# Mutations in a minibinder against phosphoribosylglycinamide formyltransferase

The target was phosphoribosylglycinamide formyltransferase from an unclassified member of the Elusimicrobiota.

Target sequence: MAAMSGEDKTLKRVREICLKIPDMTETSSWGHANWRVGKKLFAAFDEFKGRKTLSFFTGVAGQDDLLADRRFALSPYTDHHGWLCLQLDRDTDWTEVRALIVRSHALVTAAAAPKGGATA

Starting binder sequence: SEAERERLAKELARQAELYGRIIAQPDEALAANAEYTVEQISDNTVRVTLTEDEDGEERTWIYEITVTVDPDADSPNGGLEVTIKLVAQ

The two are predicted to dock like this:
């Protein structure tokens, strides 16, 4: 039986992380939630047949080390290369998940940042 | 219809209460001094104002939660979609 998204403890923990990210917007429906800054997606949660997954952006250069770990797979969000997903369960390392989401948000927002390192 | 608007308003209040609890008490083991209030600002939108207080450091978060229900939908969960936007902190 699929739970309503708001009362599922796994989704609740993802929400706690995402809802405090600056300028975020969450859109959710049964079995799905996503988080954007502006129009840029940085995280998505899906539940299908009891399997719960988090999708997040890593960029192409960041994927090889993560894909060596069997917990990660290429995300079905194929509009852009550089997306992975992670299956979430009772053994999930939530410090790791927080870091993945925060990094995804930083990466998707950094594309708009001007150069700055040479003069600072 | 008016009856459909009343059902939407009740669902909106339920969603606002649920998300307010998630935001205000993300871990029941932590004694955060978080409080929230809910104000309906349109037929399908509520504003949740969350205040967290840790020994002299107070933070305020304002969310707008919009619920859309297609009453003619024959989809799972009755066509319910929820959007939450952090509009100020």
């Amino acid at each position: 039986m699929a739970a309503m998204s708001g009362e599922d403890k796994t989704l609740k923990r993802v929400r706690e992380i995402c809802l405090k990210i600056p300028d975020m917007t969450e859109t959710s429906s049964w079995g799905h939630a996503n988080w954007r800054v502006g129009k840029k997606l940085f995280a998505a949660f899906d539940e299908f047949k009891g399997r719960k997954t988090l999708s997040f952006f890593t960029g192409v250069a960041g994927q090889d080390d993560l894909l060596a770990d069997r917990r990660f797979a290429l995300s079905p969000y194929t509009d852009h290369h550089g997306w992975l997903c992670l299956q979430l369960d009772r053994d999930t390392d939530w410090t790791e998940v927080r870091a993945l989401i925060v990094r995804s948000h930083a990466l998707v927002t950094a594309a708009a940042a001007p150069k700055g390192g040479a003069t600072a | 219809s008016e009856a459909e608007r009343e059902r939407l308003a009740k669902e909106l209040a339920r969603q606002a209460e649920l998300y307010g609890r998630i935001i205000a008490q993300p871990d029941e083991a932590l004694a955060a001094n978080a409080e929230y209030t809910v104000e309906q600002i349109s037929d399908n939108t509520v504003r949740v104002t969350l205040t967290e207080d840790e020994d002299g450091e107070e933070r305020t978060w304002i969310y707008e939660i919009t619920v859309t229900v297609d009453p003619d939908a024959d989809s799972p969960n009755g066509g319910l979609e929820v959007t939450i936007k952090l509009v100020a902190q």

All structures and outcomes below were computed, and none was measured in a laboratory.

Mutant 1. The starting design, which served as the first reference, received K85->E. K85, in the binder's fourth strand, had only grazed target M24 and T25. This mutant was predicted to bind far more weakly than the reference, and it could not be placed reliably on the target. Such light contacts did not explain so large a loss, although the reversal of charge may have mattered.

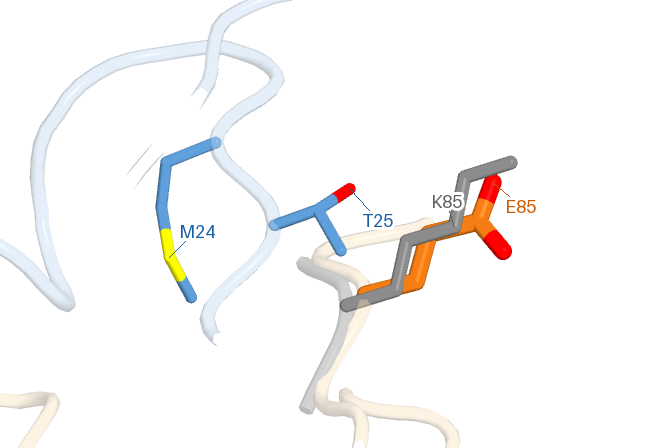
K85->E overlaid on the reference pose near target M24 and T25, with the old side chain in gray, the new one in orange and target residues in blue. These views use one predicted model apiece and draw its polar contacts as dashes; only those that persist from model to model count as bonds in the text.

Mutant 2. I84, in the same strand, had rested against target L19 and E26 and made a backbone-to-backbone hydrogen bond with the latter. Engineered into the reference, I84->H greatly loosened predicted binding and left no dependable model of the complex. A polar, flat imidazole was probably a poor substitute for a branched hydrocarbon beside the target's leucine.

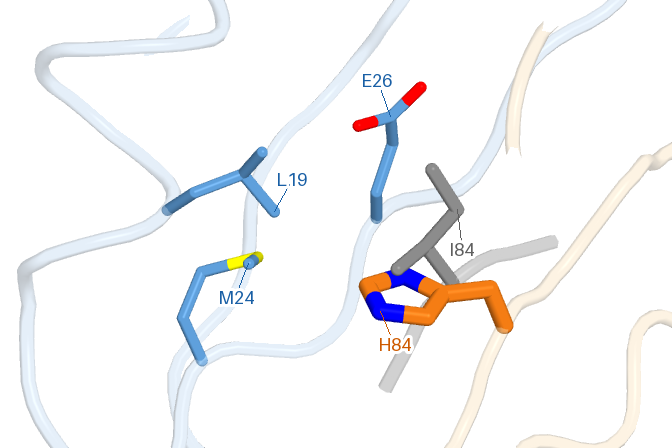
I84->H with target L19, M24 and E26.

Mutant 3. L50->D and Y63->S were made together. L50, in the second strand, had brushed target K20. Y63, in the third, had lain against target L19 and M24 and hydrogen-bonded to the backbone of that leucine. With both swapped in, the modelled binder ended up much weaker, with no clear binding position. Serine was probably too short to replace the tyrosine's ring and hydroxyl, while aspartate could have destabilized the sheet, but the two effects were not separated.

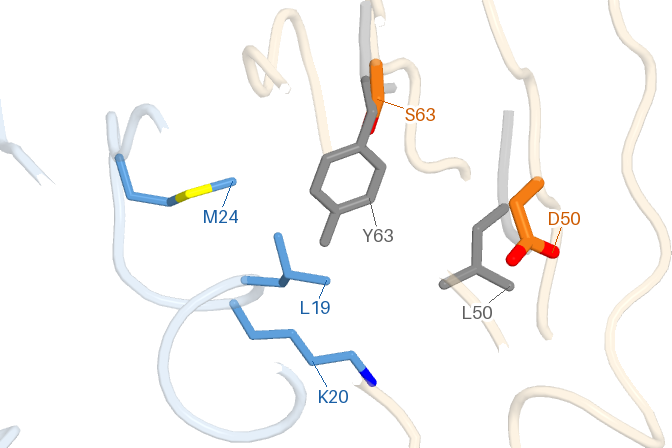
Y63->S and L50->D overlaid on the reference pose, with target L19, K20 and M24.

Mutant 4. D27->M changed a loop residue at the fringe of target E16, and I84->F changed the strand residue that met target L19 and E26. Relative to the reference, the pair was expected to bind far worse, and its placement was uncertain. Together with mutant 2, this suggested that a ring fitted badly at position 84, though the methionine might also have been responsible.

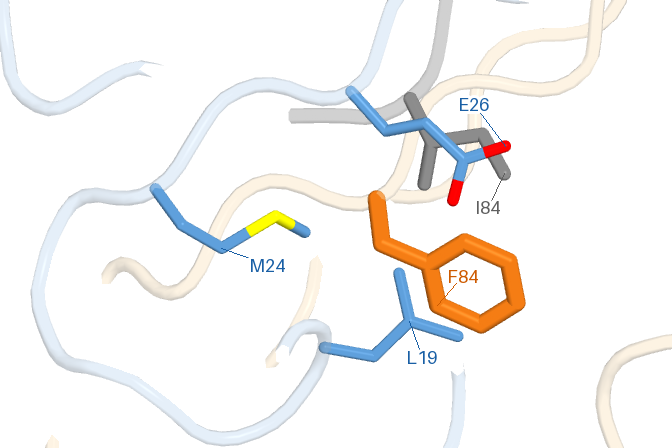
I84->F overlaid on the reference pose, with target L19, M24 and E26.

Mutant 5. Y19->V replaced a tyrosine in the binder's first helix that had leaned on target R15 and formed a hydrogen bond with it. This mutant was predicted to bind far more strongly than the reference and became the new reference. The valine made only faint contact with target L19, while binder I23 gained a contact with target K20. Removing the bulky ring may have let the helix settle better against the target, outweighing the lost hydrogen bond.

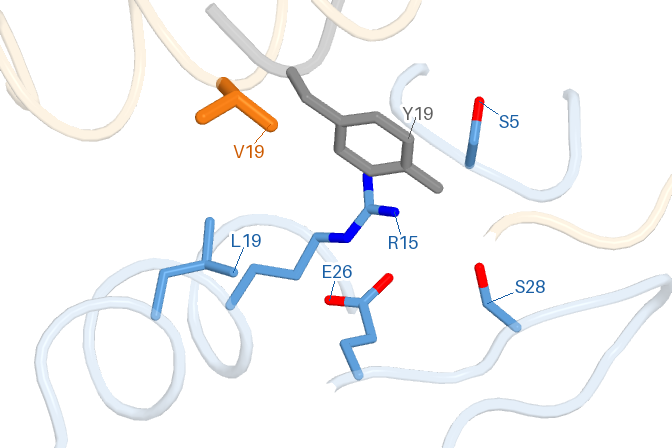
Y19->V with target S5, R15, L19, E26 and S28.

Mutant 6. L86, in the fourth strand, had paired its backbone with target M24 and also nestled against that residue. Engineered into the reference, L86->E sharply loosened predicted binding, and no trustworthy arrangement emerged. Glutamate could in principle make the same backbone bond, so the likelier fault was a charge where a nonpolar side chain had met methionine.

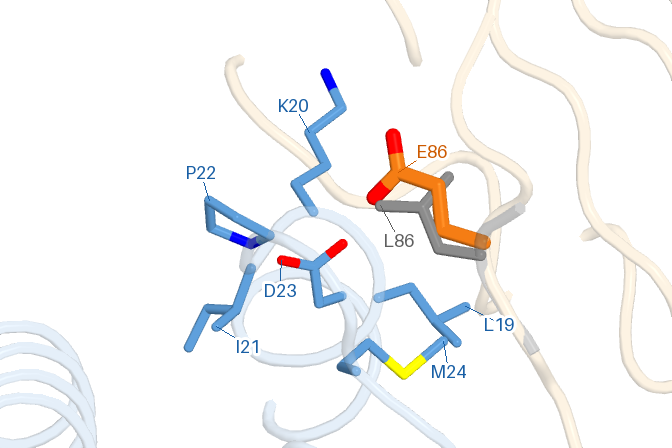
L86->E overlaid on the reference pose, with target L19, K20, I21, P22, D23 and M24.

Mutant 7. V82->D and I84->N altered two residues of the fourth strand. V82 had shared a backbone hydrogen bond with target S28, and I84 had both paired with and rested on target E26. The swaps gave a much weaker binder in the prediction, without a well-defined complex. Aspartate and asparagine favor strands less than valine and isoleucine do, so either or both may have undermined the pairing with the target's strand.

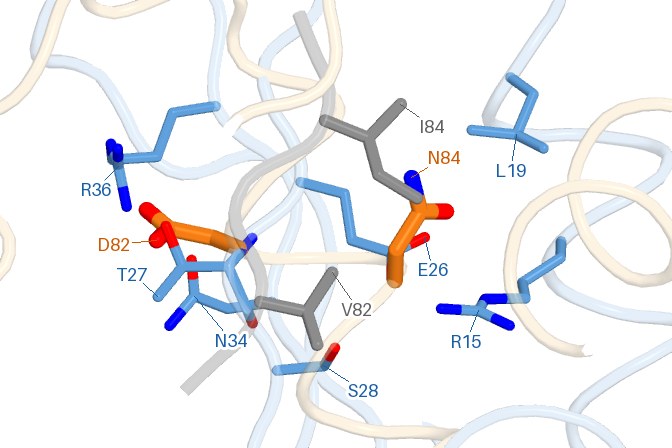
I84->N and V82->D overlaid on the reference pose, with target R15, L19, E26, T27, S28, N34 and R36.

Mutant 8. P76->D replaced a loop proline that had sat against target W30. Relative to the reference, this mutant was expected to bind about the same, and it was not carried forward. The aspartate found no lasting partner on the target, while binder I84 regained contact with target L19. The proline's contact with the tryptophan therefore appeared dispensable.

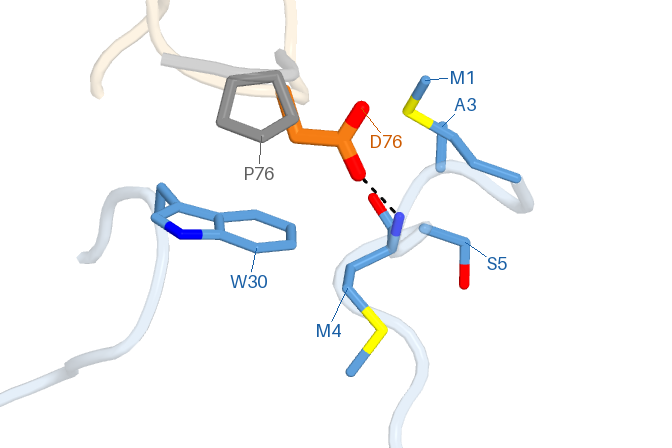
P76->D with target M1, A3, M4, S5 and W30.

Mutant 9. D27->S and I84->V were evaluated together. In the reference, D27 had no persistent target contact, and I84 lay against target E26 and paired with its backbone. This mutant was predicted to bind more strongly and became the reference, joining both mutations to Y19->V. S27 touched target R13 and hydrogen-bonded to target E16 through both backbone and side chain. V84 kept the contacts with target E26 and also reached target L19. Serine plausibly turned a repulsion between two acids into hydrogen bonding, while valine preserved a branched, strand-favoring side chain. Neither was tested alone, so the gain belonged to the pair.

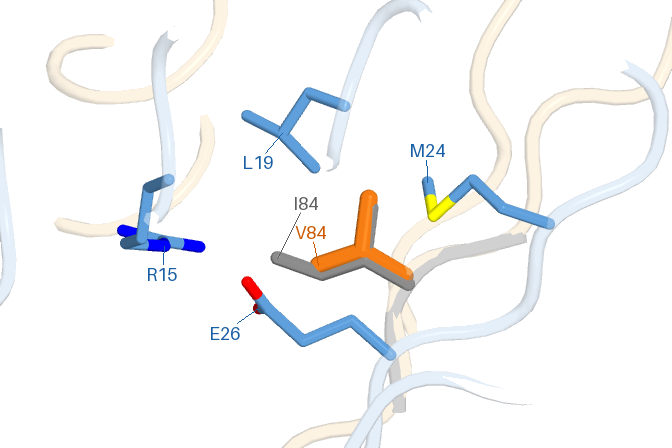
I84->V with target R15, L19, M24 and E26.

Mutant 10. A31 lay in a binder loop and had no regular contact with the target. Engineered into the reference, A31->I severely loosened predicted binding and left the binder's position unresolved. The contacts offered no explanation, though a larger side chain might have disturbed the binder's own fold.

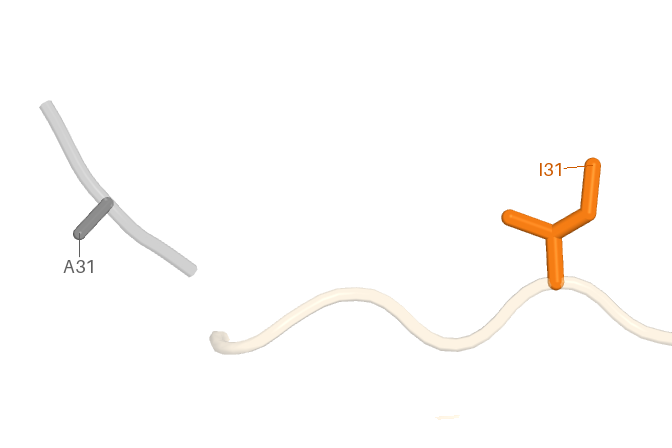
A31->I overlaid on the reference pose, with no target residue near enough to be drawn.

Mutant 11. L8, in the first helix, had made no sustained contact with the target. With L8->I swapped in, predicted binding stayed about level with the reference, which was retained. The isoleucine likewise stayed clear of the target, and binder S75 lost its contact with target W30. A conservative exchange away from the interface apparently mattered little.

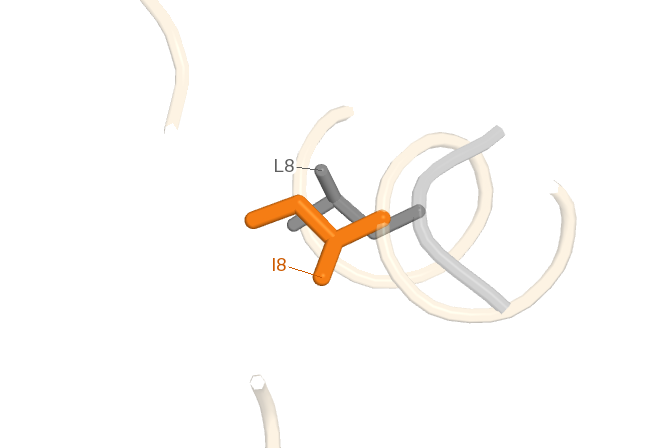
L8->I, with no target residue within drawing range.

Mutant 12. W61->F changed a tryptophan in the third strand that had lain against target K20. Relative to the reference, the mutant was expected to bind about equally well, and it was not adopted. Phenylalanine kept the lysine contact, while binder S75 again parted from target W30. Either aromatic ring seemed able to cover the hydrocarbon portion of the lysine.

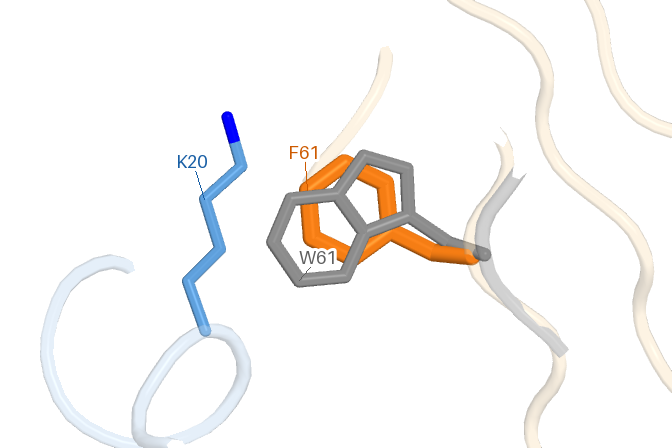
W61->F with target K20.

Mutant 13. W61->E and P76->E were evaluated as a pair, replacing the residues that had rested on target K20 and W30, respectively. This mutant was predicted to bind far more weakly than the reference and had no reliable docked arrangement. Because position 76 had tolerated an acid in mutant 8, the loss of the ring at position 61 was the likelier cause, although it was not isolated. Any attraction between glutamate and the target's lysine did not appear to compensate.

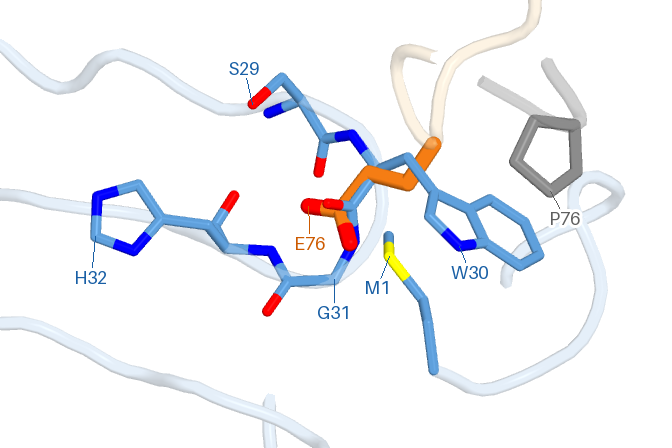
P76->E overlaid on the reference pose, with target M1, S29, W30, G31 and H32.

Mutant 14. R14->K and E81->D both conserved charge. R14, in the first helix, had hydrogen-bonded to the backbone of target S5, and E81, in the fourth strand, had lain against target T27. Engineered into the reference, the mutations greatly loosened predicted binding, and the complex could not be modelled with confidence. Lysine lacks arginine's broad hydrogen-bonding group, and aspartate is shorter and less suited to a strand than glutamate. Either difference could have been responsible.

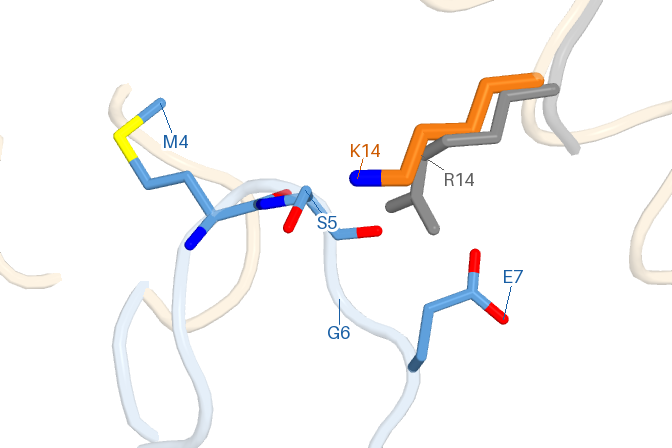
R14->K overlaid on the reference pose, with target M4, S5, G6 and E7.

Mutant 15. E4->I in the first helix and L50->Y in the second strand changed residues with no consistent target contact in the reference. With both swapped in, the binder was predicted to bind much like the reference, which stayed in place. Neither new side chain engaged the target. Binder I23 gained a backbone hydrogen bond to target K20, while binder E52 lost its salt bridge to that lysine, and these changes may have offset each other.

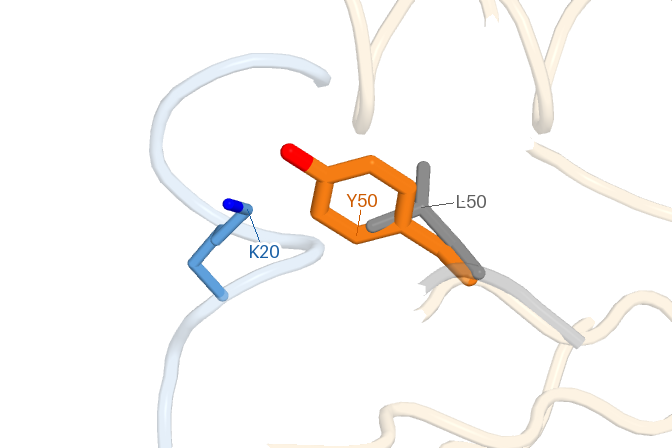
L50->Y with target K20.

Mutant 16. Q15->W and I23->N both fell in the first helix. Q15 had hydrogen-bonded to target R15, and I23 had covered target L19 and K20. Relative to the reference, this mutant was expected to bind far worse, and no credible binding position was found. Tryptophan may have crowded the arginine, and asparagine may have given up useful nonpolar contact, but their contributions could not be told apart.

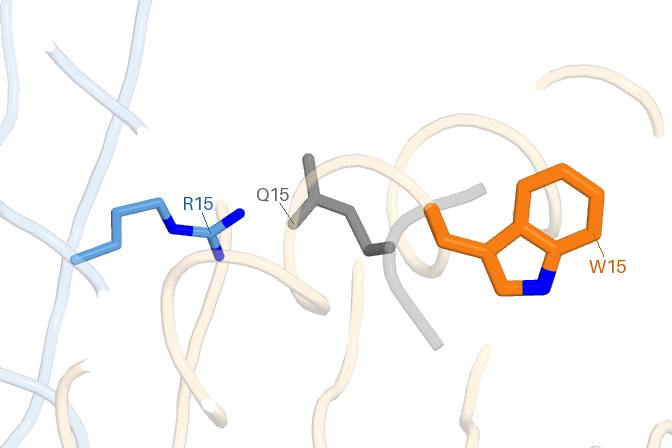
Q15->W overlaid on the reference pose, with target R15.

The best design overall was mutant 9, which carried Y19->V, D27->S and I84->V. Its interface was modelled with confidence, and it was predicted to bind far better than the starting design.

Final binder sequence: SEAERERLAKELARQAELVGRIIAQPSEALAANAEYTVEQISDNTVRVTLTEDEDGEERTWIYEITVTVDPDADSPNGGLEVTVKLVAQ

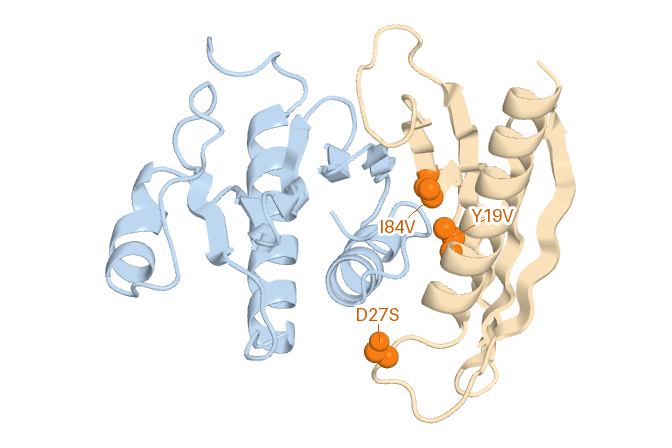
The whole final complex, with the target in pale blue, the binder in pale orange and the side chains that differ from the start as orange spheres.

The predictions favored a binder that paired one strand with the target's strand and covered the neighboring helix with nonpolar side chains. Binder V82, V84 and L86 made the backbone bonds to target S28, E26 and M24. Position 84 suited valine or isoleucine, and position 86 suited leucine. Target L19 was surrounded by binder V19, I22, I23, Y63 and V84, with compact valine strongly preferred to tyrosine at position 19. Target K20 met binder I23, a salt bridge from E52 and an aromatic ring at position 61, either tryptophan or phenylalanine.

Around this center, the favored design placed a small hydrogen-bonding serine at position 27 beside target E16, and kept binder R14, Q15 and E81 against target S5, R15 and T27. Support for these choices came only from paired mutations. Binder positions 4, 8, 50 and 76 accepted some substitutions with little predicted change. The predictions argued against acids at binder positions 85 and 86, histidine at 84 and isoleucine at 31. Less directly, they also discouraged phenylalanine at 84, polar replacements at 23, 82 and 84, and removal of the rings at 61 and 63.